Designing a minibinder against a nuclear transport factor 2 family protein

A phenylalanine projects from a helix of the target, a nuclear transport factor 2 family protein from Gammaproteobacteria. Around it lie a second phenylalanine, a glycine-containing loop and several charged residues, and a 77-residue minibinder is modelled against this surface. All structures and binding effects described here come from prediction, and none from a laboratory measurement.

Target sequence: MKKILLSSLFAAAPLAFAASDNLARNKENVIAFYELAFNQHKLDEAVEKYVAEPYIQHNPGVADGGKAFIDSFGPFLKQNPQSHADIKRVIAEDDFVVVHVHSQLTPEERGEAVIDIFRLDENGKIVEHWDVAQPVPEKTVSGHAMF

Starting binder: MTAVEKFVDKLSDKEVDTLIEKIEKGFLEPARIQLSAYVRRIFPEGSEEAIEVEALLRNKAGGAQEEFYDALIKKKQ

Computed backbone of the complex, before any changes:
Amino acid sequence: MKKILLSSLFAAAPLAFAASDNLARNKENVIAFYELAFNQHKLDEAVEKYVAEPYIQHNPGVADGGKAFIDSFGPFLKQNPQSHADIKRVIAEDDFVVVHVHSQLTPEERGEAVIDIFRLDENGKIVEHWDVAQPVPEKTVSGHAMF
Amino acid sequence: MTAVEKFVDKLSDKEVDTLIEKIEKGFLEPARIQLSAYVRRIFPEGSEEAIEVEALLRNKAGGAQEEFYDALIKKKQ
Repeated sequence: MKKILLSSLFAAAPLAFAASDNLARNKENVIAFYELAFNQHKLDEAVEKYVAEPYIQHNPGVADGGKAFIDSFGPFLKQNPQSHADIKRVIAEDDFVVVHVHSQLTPEERGEAVIDIFRLDENGKIVEHWDVAQPVPEKTVSGHAMF
Repeated sequence: MTAVEKFVDKLSDKEVDTLIEKIEKGFLEPARIQLSAYVRRIFPEGSEEAIEVEALLRNKAGGAQEEFYDALIKKKQ
């Protein structure tokens, strides 16, 4: 009886731990991708490490694929070397990670509030992306900042 | 003069050339981001021009980039 109880407990623990690791790993991978791409401006490295094909793009101004992402944003980041993304919140559920970001082209401009949604595969690679963006105003009706 | 024409008139020659290149290469989201940043620099927040241009930029699926492109090309002429 003691051996059977111990076996059942150990079998349950590995499954619960693996599920928890996928959420934490997915968060860590998206944060690392975002920092590498938009704060360090190393787009090729970010895509190579964290993106798998197909990379399905839902932003209407960007085509599918890691190559399209690099081709679109590579020149843009070279033109805007002070461009920075400050990650405010990260939420993971199932195979999705959502980031809430303050994006600025320079430290002095107000920038945009961005919500990005990433889907990751079973290996923790980014395979799908959606986003929305809203300009940051000087003042809000409530008096609270957008962040 | 339209709000888009007023806006484009305030851009430098280099800024115009760069935006034209992005749009012609189909880099529409980088172009939108850059245009939005220029609006915030050029027009006072809450001005009629700022409201009008920002509303056009929010139409990512429409012809908004085409309207800006036409104005940019016209300014170069």

That phenylalanine is the target's Phe76, and it initially meets Pro30 and Ile33 in the binder's third helix. Each step mutates the parent, meaning the best binder so far, and is compared with it.

Step 1. E45K+E54I makes predicted affinity far lower. The parent's Glu45, in a loop, rests against target Pro137 and Glu138 and hydrogen-bonds to the Glu138 backbone, while its Glu54 only grazes target Pro135. Lysine might seem a good partner for Glu138, but the variant has no reliable pose, and neither mutation can be blamed separately.

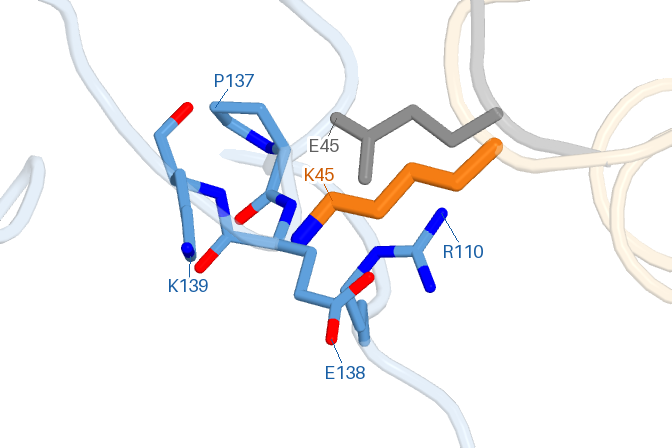
E45K overlaid on the parent's pose near target Arg110, Pro137, Glu138 and Lys139, with the old side chain gray, the new one orange and target residues blue. These views use one predicted model apiece and draw its polar contacts as dashes; some don't hold up in repeat predictions, and the text doesn't count them.

Step 2. With L28G+P30G, predicted binding is greatly reduced. In the parent's third helix, Leu28 touches target Gly61, and Pro30 nestles against target Ser72, Phe73 and Phe76. Glycines remove nonpolar surface and loosen the backbone, either of which could explain why no dependable complex emerges.

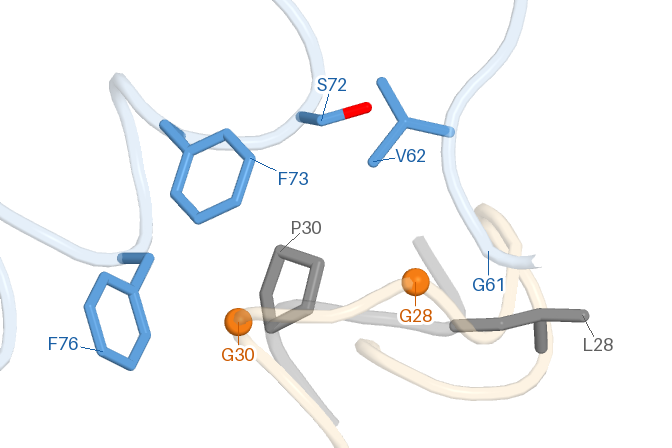
L28G+P30G overlaid on the parent's pose beside target Gly61, Val62, Ser72, Phe73 and Phe76.

Step 3. P30K+Y38F also gives much lower predicted affinity. The binder's Tyr38 has no lasting target contact, whereas lysine at 30 would bring a long, charged chain to the target's phenylalanines. That mismatch is the likelier cause, though the pose is uncertain and an effect on the binder's fold is possible.

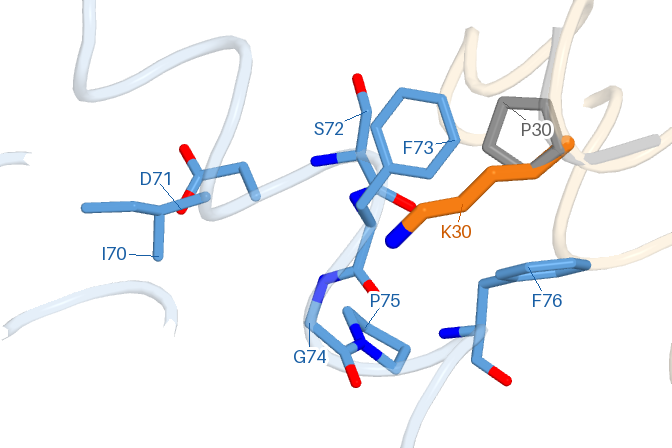
P30K overlaid on the parent's pose along target residues Ile70 to Phe76.

Step 4. Q34L leaves predicted binding essentially unchanged. The binder's Gln34 hydrogen-bonds to target Asn80, and leucine gives this up to lean on target Phe76. A polar contact appears to be traded for a nonpolar one of similar worth, so the parent keeps glutamine.

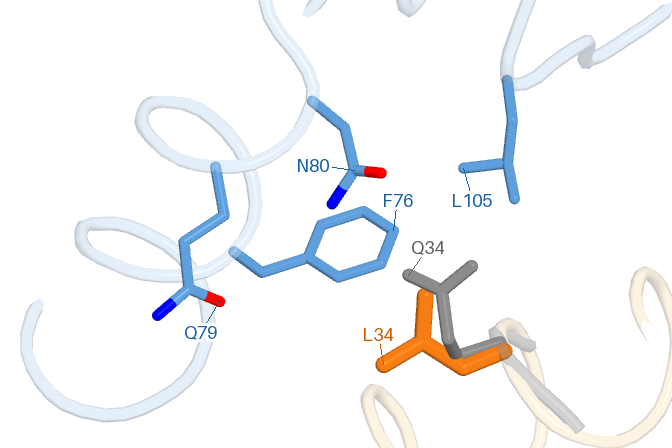
Q34L among target Phe76, Gln79, Asn80 and Leu105.

Step 5. For Q34R+E45Y, predicted affinity is far lower. Larger side chains replace the binder's hydrogen-bonding partners for target Asn80 and the Glu138 backbone. No trustworthy pose results, so the share of each mutation is unknown.

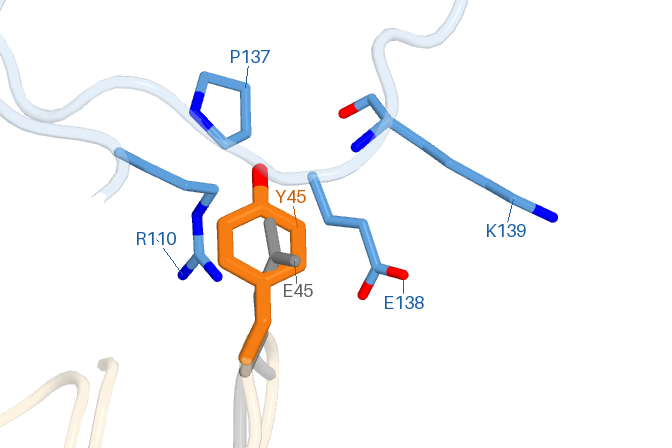
E45Y overlaid on the parent's pose near target Arg110, Pro137, Glu138 and Lys139.

Step 6. F27S sharply reduces predicted binding. Phe27, in the loop before the binder's third helix, lays its ring against target Asp71 and Ser72. With serine, the binder cannot be placed reliably. The ring's broad surface probably matters even against polar residues, and it may also support the loop.

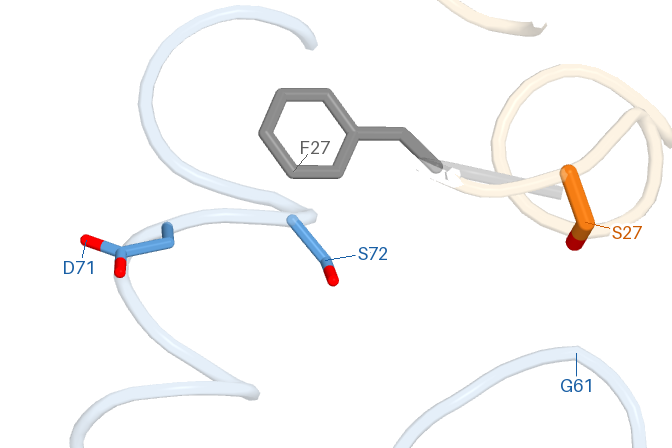
F27S overlaid on the parent's pose beside target Gly61, Asp71 and Ser72.

Step 7. E45L lowers predicted affinity. Leucine removes the like-charge pairing with target Glu138, but its side chain cannot hydrogen-bond to that residue's backbone. Although the variant's pose is uncertain, this single mutation suggests that the binder's carboxylate contributes more than the repulsion costs.

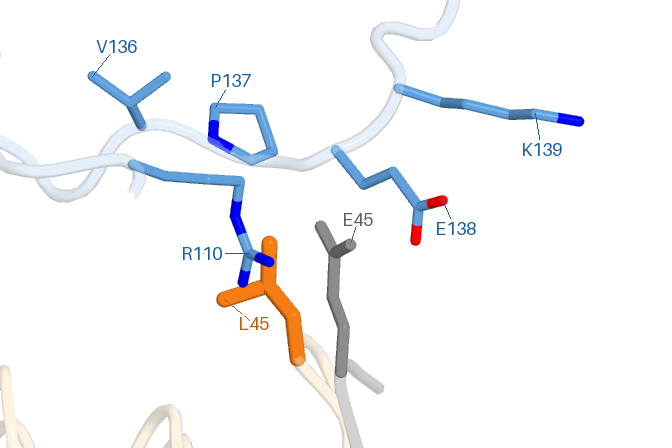
E45L overlaid on the parent's pose near target Arg110 and Val136 to Lys139.

Step 8. After E54A, predicted binding is about the same. Glu54, in the binder's fourth helix, only brushes target Pro135, and alanine makes no persistent contact. Its apparent dispensability points toward position 45 as the problem in step 1, although isoleucine at 54 is not tested alone. The mutation is not kept.

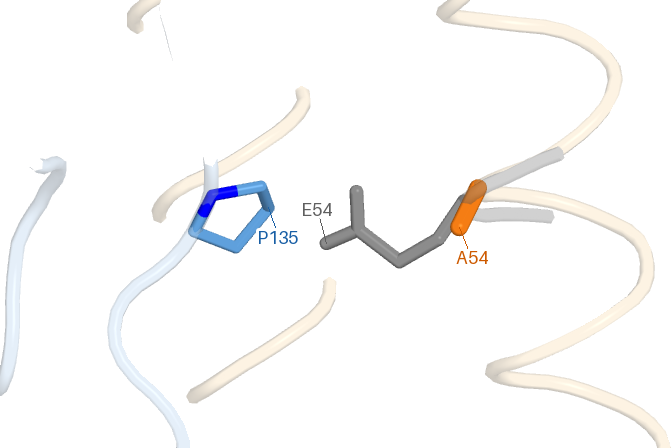
E54A beside target Pro135.

Step 9. L28S+I33Y brings a steep drop in predicted affinity. The parent's Ile33 fits among target Phe73, Phe76 and Leu105, where a larger tyrosine with a polar tip may be hard to accommodate. Serine also strips away the leucine side chain near target Gly61. With no credible pose, the two effects cannot be separated.

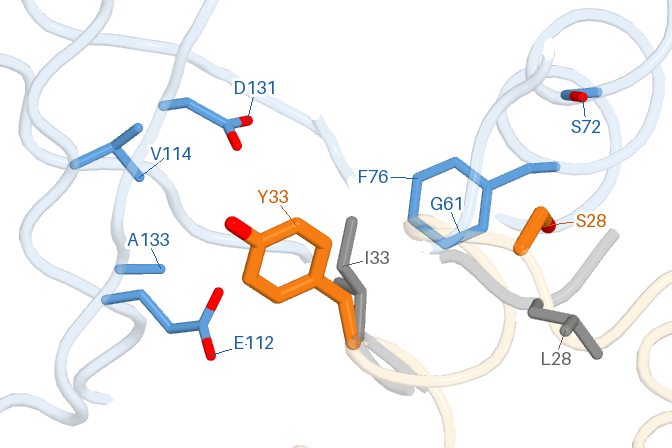
L28S+I33Y overlaid on the parent's pose among target Gly61, Ser72, Phe76, Glu112, Val114, Asp131 and Ala133.

Step 10. Predicted binding is much reduced by E29K+E45T. The binder's Glu29 lies against target Asn59, Gly61, Val62 and Phe73, with a backbone-to-backbone hydrogen bond to Gly61. Nearby target Asp131 makes lysine look attractive, yet the variant finds no convincing pose. Because the carboxylate at 45 is also lost, the charge reversal cannot be judged alone.

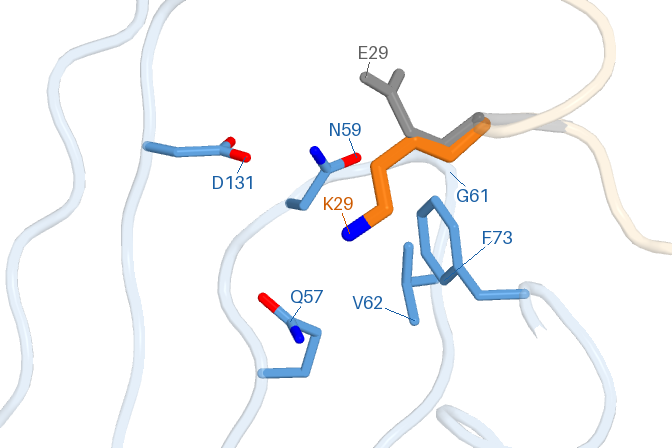
E29K overlaid on the parent's pose among target Gln57, Asn59, Gly61, Val62, Phe73 and Asp131.

Step 11. K22Y makes predicted affinity far higher. Lys22, in the binder's second helix, hydrogen-bonds to target Gln79, whereas tyrosine settles against target Phe76. An exposed hydrogen bond competes with water and often earns little, so covering more of the nonpolar ring plausibly pays better. This variant becomes the parent.

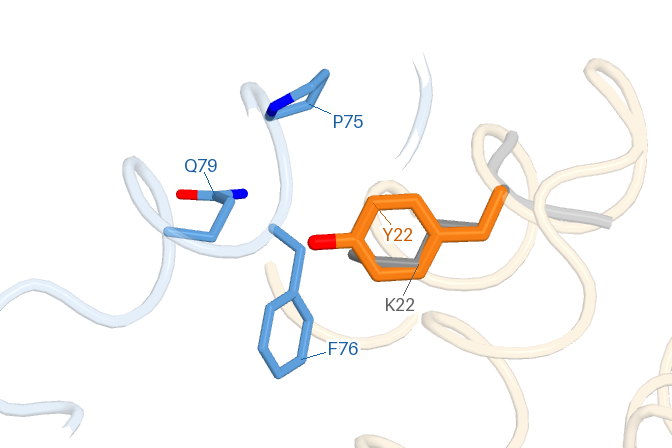
K22Y beside target Pro75, Phe76 and Gln79.

Step 12. P30G, made on the Tyr22 parent, reduces predicted binding. Glycine leaves target Ser72 and Phe73 and only skims Phe76. The binder's Phe27 moves from target Asp71 toward both phenylalanines, while its Leu28 loses target Gly61 and its Glu29 loses Phe73. Proline thus seems to fill the space and hold its neighbours in position, and it stays.

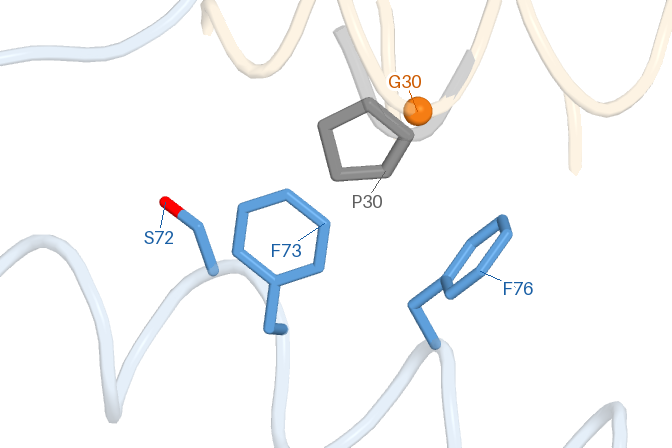
P30G facing target Ser72, Phe73 and Phe76.

Step 13. R58E produces no real change in predicted binding. Neither arginine nor glutamate at this position in the binder's fourth helix keeps contact with the target, which probably explains why reversing the charge matters so little. The parent is retained.

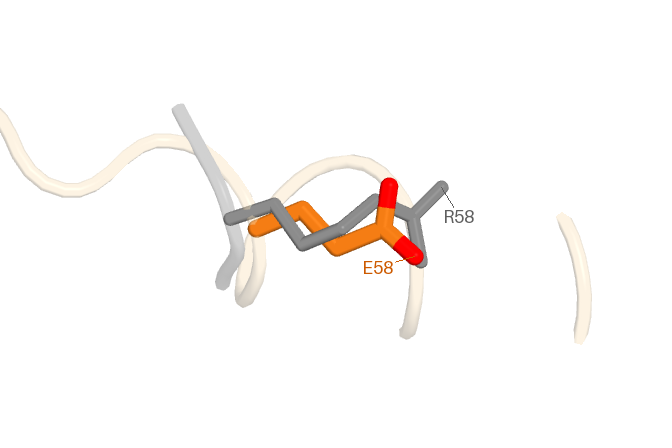
R58E, with no target residue near enough to be drawn.

Step 14. With F7L+E45D, predicted binding is improved. The binder's Asp45 keeps the hydrogen bond to the target's Glu138 backbone, leaves Pro137, and forms a salt bridge with target Arg110. The binder's Arg40 now also touches Arg110, and its Glu54 rests on target Pro135. The shorter acid seems better placed, but position 7 in the first helix, though it has no stable target contact, could act through the fold. Both mutations pass into the new parent.

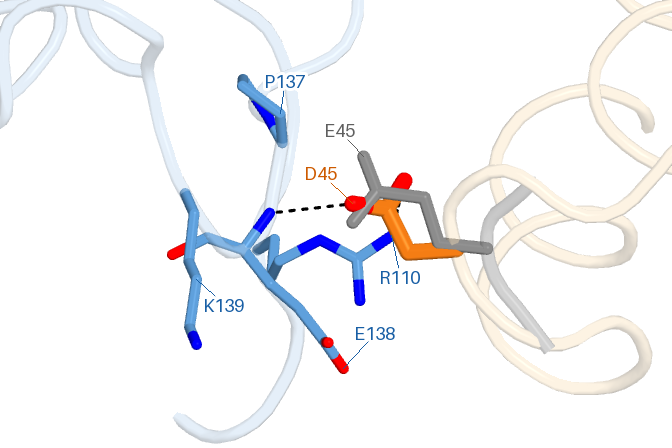
E45D near target Arg110, Pro137, Glu138 and Lys139.

Step 15. L28N+P30F gives lower predicted affinity. The binder's Asn28 still touches target Gly61 and adds a backbone hydrogen bond to it, and Phe30 meets the same target residues as proline. However, the binder's Glu29 and Ile33 both lose target Phe73. The bulkier ring may push the helix away, though neither mutation is isolated.

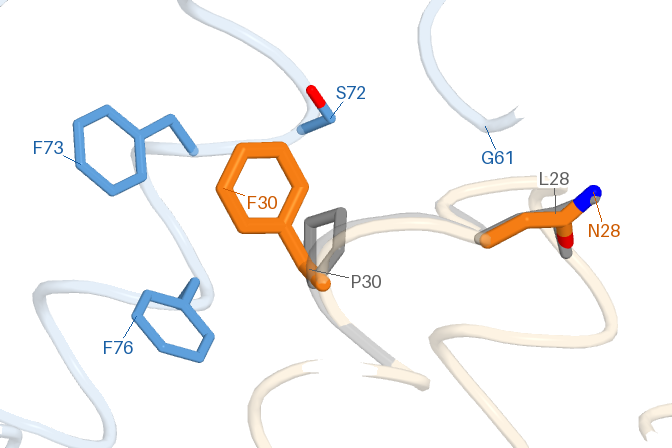
L28N+P30F beside target Gly61, Ser72, Phe73 and Phe76.

Step 16. Under T18I+R58E, predicted binding is effectively unchanged. Threonine and isoleucine at 18, in the binder's second helix, both lie against target Gln79, and position 58 again makes no sustained contact. Extra nonpolar surface seems to gain little at this polar edge, and neither mutation is kept.

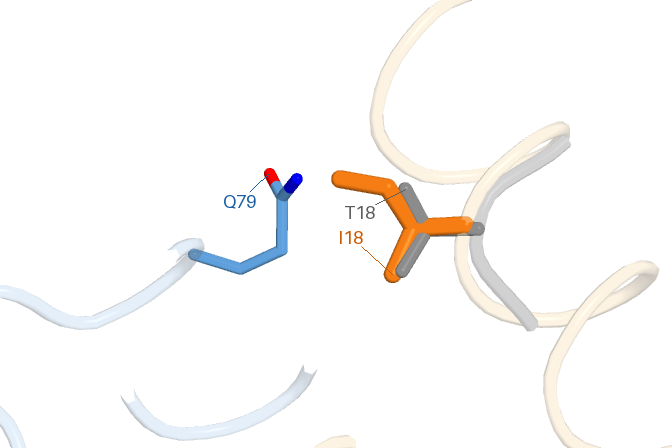
T18I beside target Gln79.

The best design is the parent from step 14, carrying F7L+K22Y+E45D. Its modelled interface is confident, and its predicted affinity is far higher than that of the starting binder.

Final binder: MTAVEKLVDKLSDKEVDTLIEYIEKGFLEPARIQLSAYVRRIFPDGSEEAIEVEALLRNKAGGAQEEFYDALIKKKQ

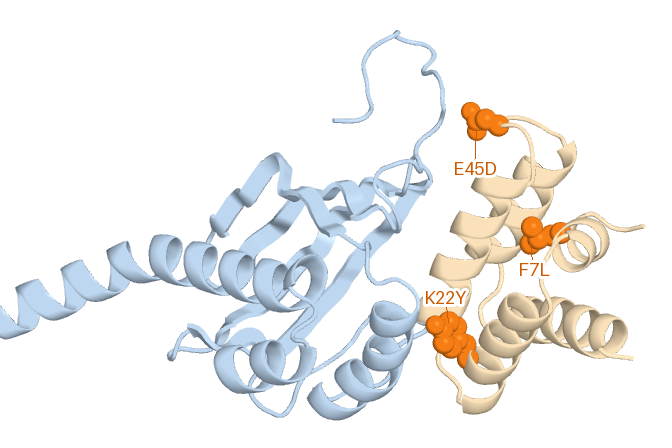
The final complex, with the target pale blue, the binder pale orange and side chains that differ from the start as orange spheres.

The predictions favor a binder that closely covers the target's Phe73, Phe76 and Leu105. That means an aromatic side chain at binder position 22, a compact proline at 30 and, as far as tested, a branched nonpolar residue at 33. Position 27 favors its ring against target Asp71 and Ser72, while Leu28 and Glu29 follow the target's Gly61 loop. Position 34 accepts glutamine or leucine.

On the charged side, the predictions favor an acid at binder position 45, with aspartate reaching both target Arg110 and the Glu138 backbone. The binder's Arg32 and Arg40 form salt bridges with target Glu112 and Glu109, though their value is untested. Positions 18, 54 and 58 show little sensitivity to the mutations that can be judged. The changes to avoid are shrinking Phe27, replacing Pro30, and removing the acid at 45 merely because a like charge lies nearby.